A nanobody against a SnoaL-like domain

An aspartate sits beside a proline in a short loop between two strands of a SnoaL-like domain-containing protein from Gammaproteobacteria. It offers a binder both a negative charge and a stretch of backbone available for hydrogen bonds. Around it, the site extends over several strands and onto a helix bearing a tryptophan.

The target sequence is: MQHKSLAYAQLINEFAQRKFTHNDIKSFVHRVFSMYERATVGNPRIPAEAFTDLVDEQVEVQFPDRTIQNRAEFLDWHRWIHGRLRSDDHDISNIQVENLCDGRYQARFQVRWRAEFLDGQYTDLKLEQRWVMREEDDLDHPVIETYQAAIADTLPGSTASEAERR

The binder is a nanobody (VHH) that starts as: QVQLQESGGGLVQPGGSLRLSCAASGFTVSDYSMSWVRQAPGEGREWVSTITPNIGFTYYADSVEGRFTIARDNVKNTLYLLMDSLKSDDTAVYYCARYDQDRDFNVRYYWGQGTQVTVSS

Co-folded model of the target and the binder:
Amino acid sequence: MQHKSLAYAQLINEFAQRKFTHNDIKSFVHRVFSMYERATVGNPRIPAEAFTDLVDEQVEVQFPDRTIQNRAEFLDWHRWIHGRLRSDDHDISNIQVENLCDGRYQARFQVRWRAEFLDGQYTDLKLEQRWVMREEDDLDHPVIETYQAAIADTLPGSTASEAERR
Amino acid sequence: QVQLQESGGGLVQPGGSLRLSCAASGFTVSDYSMSWVRQAPGEGREWVSTITPNIGFTYYADSVEGRFTIARDNVKNTLYLLMDSLKSDDTAVYYCARYDQDRDFNVRYYWGQGTQVTVSS
Repeated sequence: MQHKSLAYAQLINEFAQRKFTHNDIKSFVHRVFSMYERATVGNPRIPAEAFTDLVDEQVEVQFPDRTIQNRAEFLDWHRWIHGRLRSDDHDISNIQVENLCDGRYQARFQVRWRAEFLDGQYTDLKLEQRWVMREEDDLDHPVIETYQAAIADTLPGSTASEAERR
Repeated sequence: QVQLQESGGGLVQPGGSLRLSCAASGFTVSDYSMSWVRQAPGEGREWVSTITPNIGFTYYADSVEGRFTIARDNVKNTLYLLMDSLKSDDTAVYYCARYDQDRDFNVRYYWGQGTQVTVSS
């Protein structure tokens, strides 16, 4: 078996031409979900405006219950969901990163989202996630252009509507 | 077979009220994100309001918030739009819509035939 493959050499060449490694992309995914949790239960809580530079002005978001067509709507959604959440938690798994031929990045992963709502309802969902991200010269993180989340499974004990998923 | 049938449109004076109905068959309305969308002559479709599955959280376009109420009746399997304080700008064909998303991120909308609302003095 070869220790240095053609696939490895190609990956290193692509990295040299790009701003972010695959681990930079994975770290960004974790940070966004950490920010979601701090927006819900943080002290102090971070405001929706902290998400402004994370998404493109024309971001396309697809949730299980709605689509969102730009940054302003995405921030409005954050304000809306925070008004309904008491607490939540995200367990992220299986992040697969792919360099796209046009200089963008694709991440596919799963999230187990557990949340308690102010009305006492509780949810425990497994969600499939697909993000497409680009570079921005003035930012040390990628910018999300496409954000897709779809329900893969509803786990036992859920009582809440699936419409408010991330 | 998924079917949506809107009714309750008509001619009303400014400041008046109207209730639109959308009878659904082939599925349970509380299981899906259900919306009202309107289209004025010569315009594109404009989203009006949505009610979420199960819990039934509601949200509205800025242009109608405070005047319109989306609701559902799970016994009759029917979606409603209660419209108050109607304005001439509310004149449009109103459509009931069901939002569907699968695990591969394919999105589809099921639409009704629409019902005409005309606000005129």

Every structure and outcome described here comes from computational prediction, and none has been measured. Residues are numbered sequentially along each chain, not by an antibody scheme. Each mutant is compared with its parent, the best design up to that point.

The first mutant changes D to S at position 102, in the binder's CDR3, and the modelled interface deteriorates sharply. The aspartate only grazes target A150, yet with serine the nanobody cannot be placed reliably. The contacts do not explain so large a loss, though the aspartate may help to shape its own loop. The parent keeps D102.

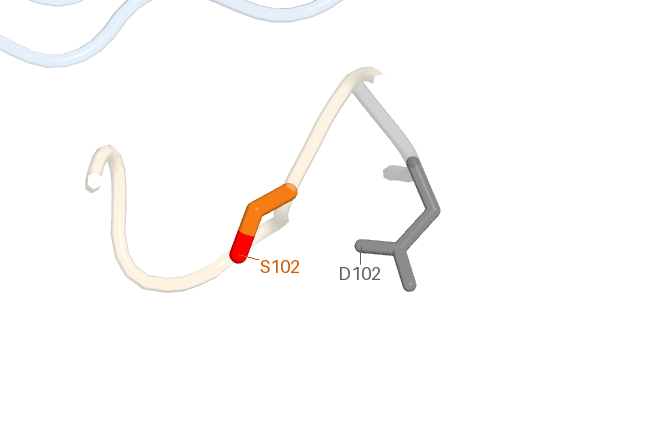
D to S at position 102 on the parent's pose, with the old side chain gray and the new one orange; target residues, blue in other close-ups, are too distant to appear. In every panel, a dashed line is a polar contact in that particular model; the description keeps to bonds found in a majority of the models.

Changing F to Y at position 105, also in CDR3, brings a large deterioration. The phenylalanine lies against target E128, Q129, R130, Q148, A149 and A150, while its backbone hydrogen-bonds to target Q62. The tyrosine mutant has no dependable pose. Even charged side chains have hydrocarbon stems on which a ring can rest, and this surface may leave no room for an added hydroxyl. F105 stays.

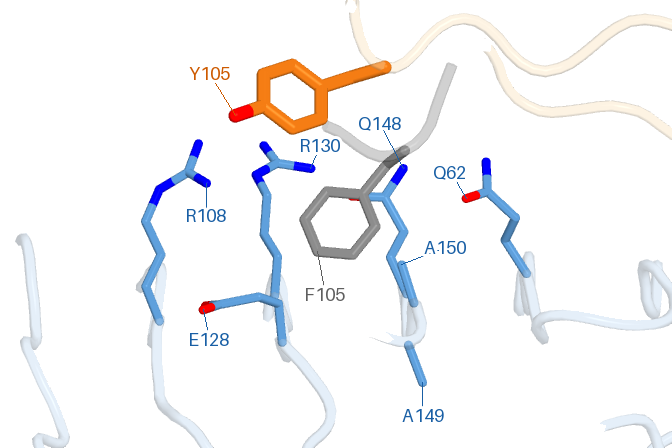
F to Y at position 105 on the parent's pose, among target Q62, E128, R130 and Q148 to A150.

With Y to W at position 99 in CDR3, the modelled interface deteriorates severely. The tyrosine runs along target P64, D65 (the loop aspartate), R66 and T67, and hydrogen-bonds to the backbone of target F63. Tryptophan leaves the docking uncertain and is not kept. Its broader ring probably cannot bring a donor to the same spot.

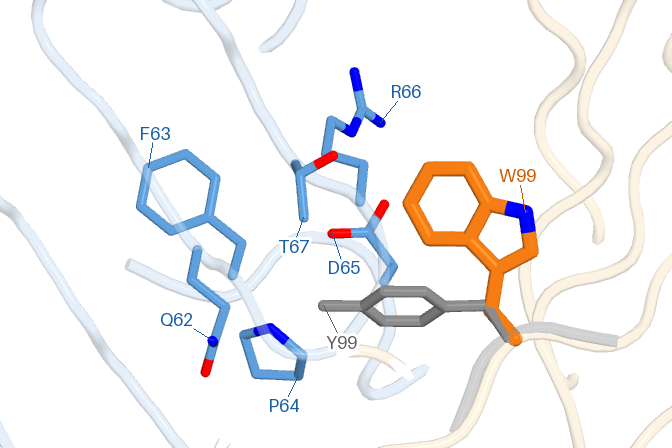
Y to W at position 99 on the parent's pose, beside target Q62 to T67.

The mutation of I to T at position 55, in CDR2, also makes the modelled interface far worse. Isoleucine rests against target Q121, A160 and S161, whereas threonine yields no trustworthy complex. Both side chains branch near the backbone, so the loss may reflect threonine's smaller size and greater polarity. The parent retains I55.

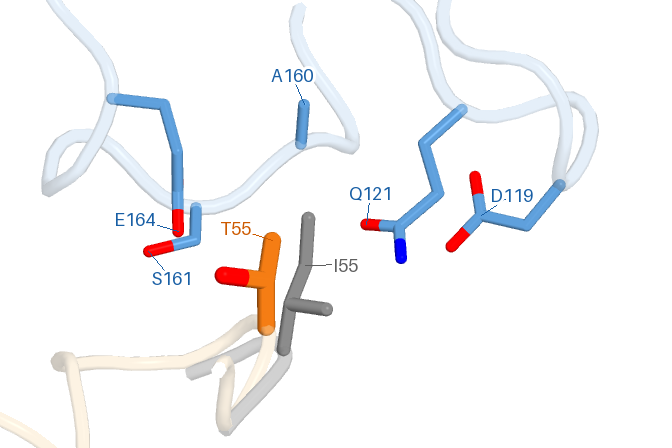
I to T at position 55 on the parent's pose, near target Q121, A160 and S161.

When CDR3 takes Q to T at position 101, the modelled interface deteriorates steeply. The glutamine bridges separate strands of the target, hydrogen-bonding to Q62 and the backbone of A149 while touching A150. The threonine mutant finds no convincing placement and is dropped. Although polar, threonine is presumably too short to span that gap.

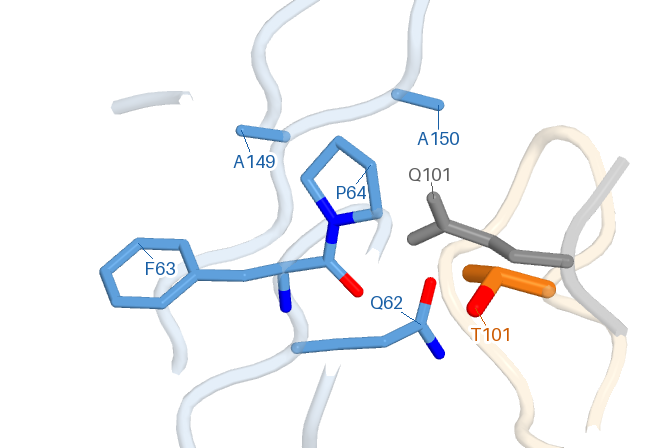
Q to T at position 101 on the parent's pose, with target Q62, A149 and A150.

A longer replacement, Q to R at position 101, likewise causes a large deterioration. No reliable arrangement succeeds the bridge between target Q62 and A149. Glutamine's amide can both donate and accept hydrogen bonds, whereas arginine's charged tip only donates. Together, these mutants suggest a need for the amide's particular reach and bonding pattern, and Q101 remains.

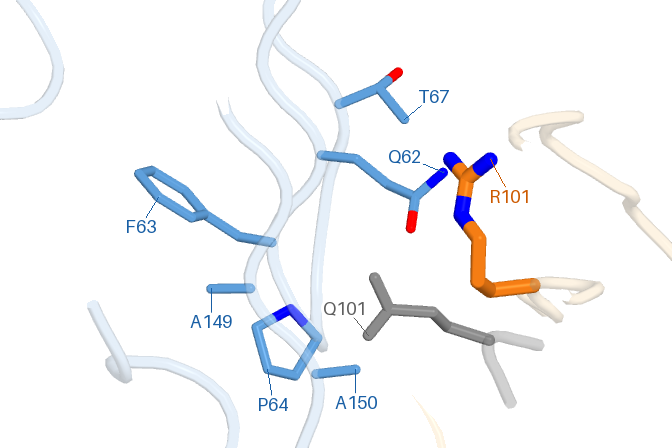
Q to R at position 101 on the parent's pose, with target Q62, T67, A149 and A150.

Under F to K at position 105, the modelled interface deteriorates badly. Lysine might in principle pair with target E128, but it gives up the flat ring and brings a positive charge near target R130. The prediction settles on no clear complex. Since tyrosine also fares poorly, this patch seems to prefer a wholly nonpolar ring, and the parent is unchanged.

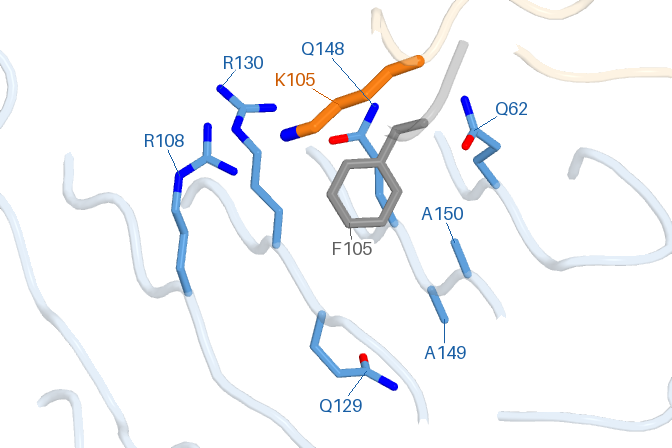
F to K at position 105 on the parent's pose, among target Q62, R108, R130 and Q148 to A150.

Removing a side chain by I to G at position 55 produces a major deterioration. Glycine has nothing to lay against target Q121, A160 and S161, and the nanobody's position becomes doubtful. As with threonine, lost nonpolar bulk is a plausible cause, perhaps compounded by a looser CDR2. The mutation is discarded.

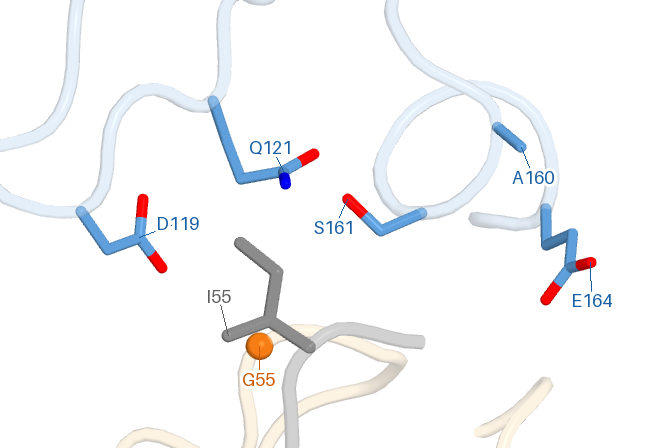
I to G at position 55, near target Q121, A160 and S161.

After T to Q at position 52 in CDR2, the modelled interface holds about level. Threonine contacts A163 and E164 near the target's C terminus and hydrogen-bonds to E164. Glutamine instead only brushes target D65 and I151. That the old contacts can go at no evident cost suggests that this end of the target contributes little. With nothing gained, T52 stays.

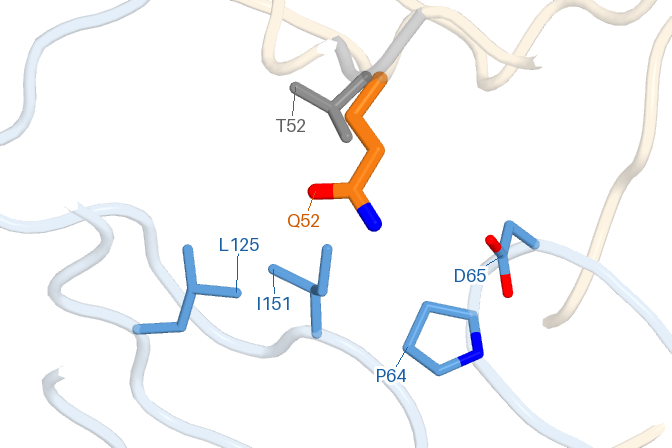
T to Q at position 52, with the parent laid onto the mutant's pose, near target P64, D65, L125 and I151.

The modelled interface deteriorates with F to Y at position 57 in CDR2. Phenylalanine sits against target W80, R84, F117 and E164. Tyrosine is found elsewhere, against target Y122 and T123, with a hydrogen bond to the backbone of Y122. Meanwhile, binder Q101 loses its bond to target Q62. The hydroxyl appears to favor a shifted arrangement whose new bond does not repay these losses, and the mutant is set aside.

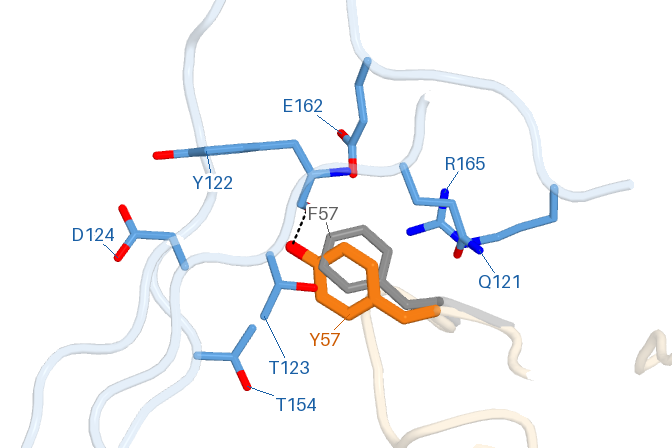
F to Y at position 57, with the parent laid onto the mutant's pose, near target Q121, Y122 and T123.

With Y to R at position 99, the modelled interface improves. Arginine preserves the hydrogen bond to the backbone of target F63 and adds bonds to target T67 and the backbones of P64 and R66. Binder Y59 also gains bonds to the side chain and backbone of target D65. A flexible chain tipped with donors probably fits this loop better than the rigid ring of tyrosine or tryptophan, and its positive charge may complement D65. This mutant becomes the parent.

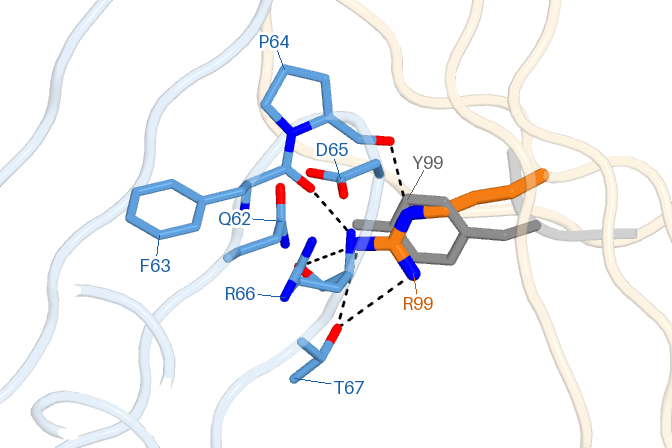
Y to R at position 99, beside target Q62 to T67.

Repeated in the new parent, I to G at position 55 again makes the modelled interface deteriorate sharply. Here isoleucine touches target F117 and Q121, and its backbone hydrogen-bonds to Q121. Glycine could in principle make that bond, yet it gives no credible pose. The side chain thus seems to matter in both backgrounds, and it is kept.

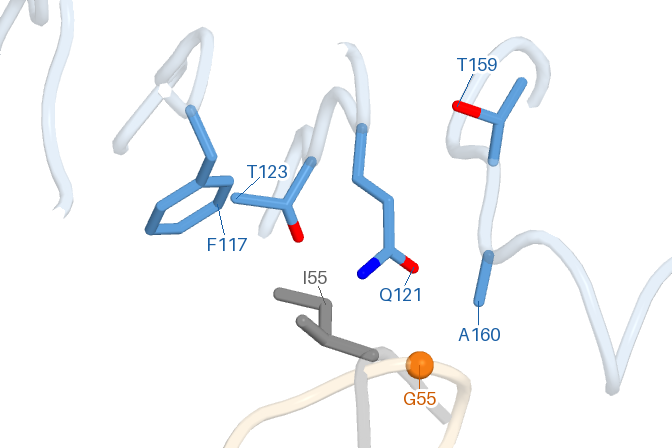
I to G at position 55 on the pose of the R99 parent, near target F117, Q121 and T123.

A large deterioration follows R to Q at position 103 in CDR3. The arginine leans on target A152, and the glutamine mutant cannot be docked with confidence. So modest a contact hardly accounts for the result, although arginine's charge could matter with target E128 in the vicinity. R103 remains in the parent.

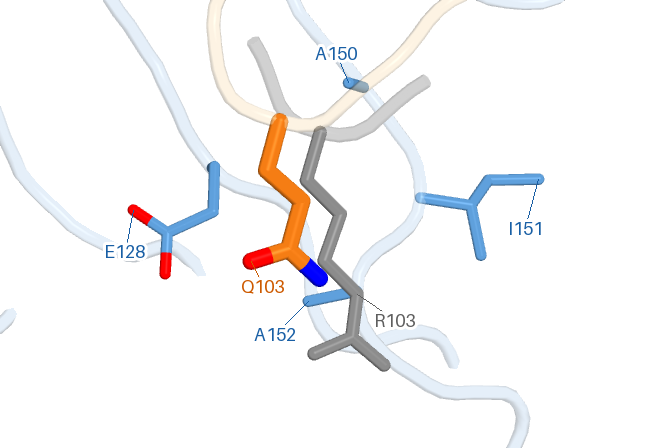
R to Q at position 103, near target E128, A150, I151 and A152.

Changing F to L at position 57 improves the modelled interface. In the parent, phenylalanine meets target W80, R84 and F117. Leucine keeps the aromatic partners, W80 and F117, and lets go of R84. A smaller, branched hydrocarbon may settle against those rings more comfortably while still shielding them from water. L57 is carried forward with R99.

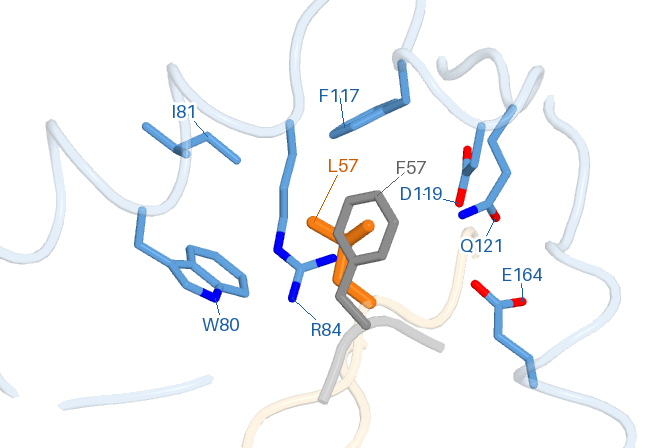
F to L at position 57, with target W80, R84 and F117.

The neighboring CDR2 mutation, T to Q at position 58, leaves the modelled interface essentially unchanged. Both side chains make only glancing contact with target W80 and R84. The position seems to lie at the rim, where one polar residue can stand in for another. The parent keeps T58.

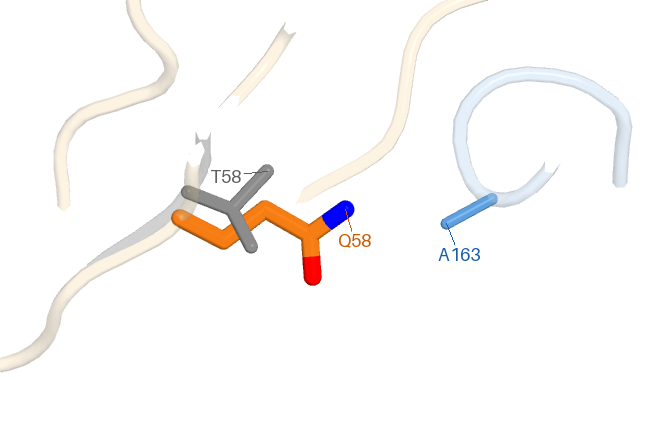
T to Q at position 58, with target A163.

On going from L to W at position 57, the modelled interface deteriorates. Tryptophan retains target W80 and F117 and also reaches I81 and R84, so touching more of the target does not ensure a better fit. Leucine outperforms phenylalanine, while tyrosine and tryptophan each fall behind their parents, which points to a patch suited to a compact nonpolar group. L57 stays.

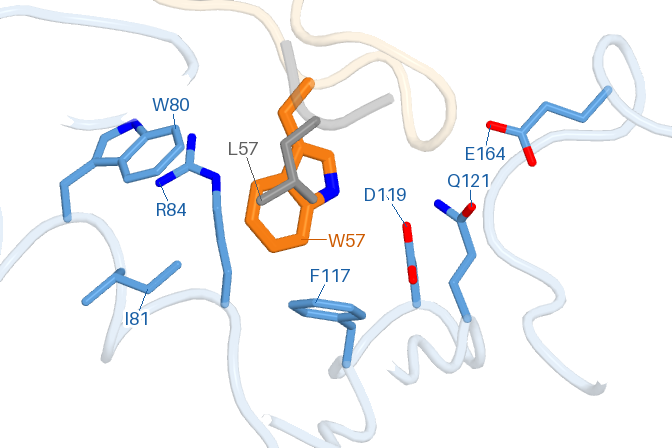
L to W at position 57, with target W80, I81, R84 and F117.

With P to Q at position 53 in CDR2, the modelled interface improves. Proline and glutamine both lie against target I151, so the contacts leave the gain unexplained. Releasing proline's constraint on the backbone may let the loop sit more easily. Q53 is adopted.

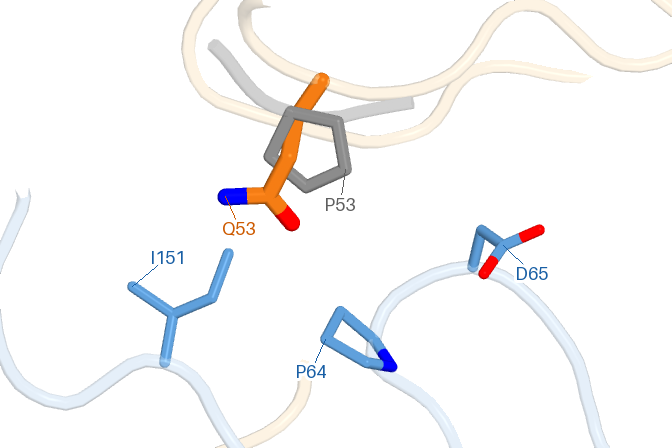
P to Q at position 53, near target P64, D65 and I151.

The best design overall combines P to Q at position 53, F to L at position 57 and Y to R at position 99. Its interface is predicted with confidence and is greatly improved over that of the starting model.

Its sequence is: QVQLQESGGGLVQPGGSLRLSCAASGFTVSDYSMSWVRQAPGEGREWVSTITQNIGLTYYADSVEGRFTIARDNVKNTLYLLMDSLKSDDTAVYYCARRDQDRDFNVRYYWGQGTQVTVSS

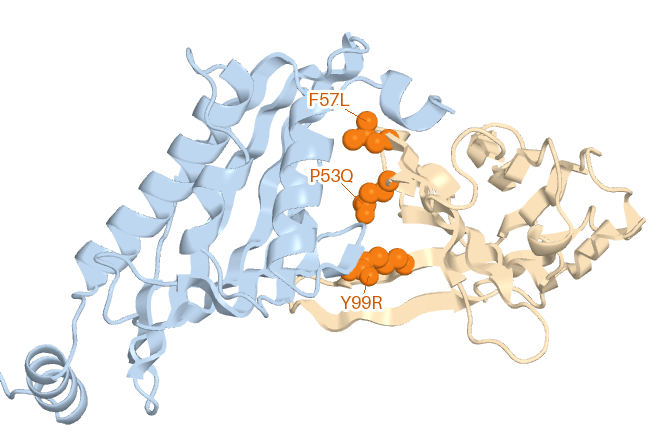
The whole final complex, with the target pale blue, the binder pale orange and the side chains of binder Q53, L57 and R99 as orange spheres.

The predictions favor a binder that supplies hydrogen bonds to the target's D65 loop and its flanks. Arginine at binder position 99 engages the backbone there along with target T67, binder Y59 bonds to target D65 and R66, and binder S33 and T52 rest against the aspartate. On the target's strands, they favor a glutamine at 101 to link target Q62 with A149, and a phenylalanine at 105 to cover target E128 to R130 and Q148 to A150. Between these, binder D102 and R103 are best retained, the latter bonding to the backbone of target A152 in the final model.

In CDR2, the models prefer medium-sized aliphatic side chains, with isoleucine at 55 against target F117 and leucine at 57 against target W80 and F117. Glutamine is favored over proline at 53, while 52 and 58 each tolerate glutamine without benefit. The changes they disfavor are shrinking the side chain at 55, placing a large ring at 57 or tryptophan at 99, trading the amide at 101 for threonine or arginine, swapping the charges at 102 and 103 for serine and glutamine respectively, and bringing a hydroxyl or a positive charge to 105.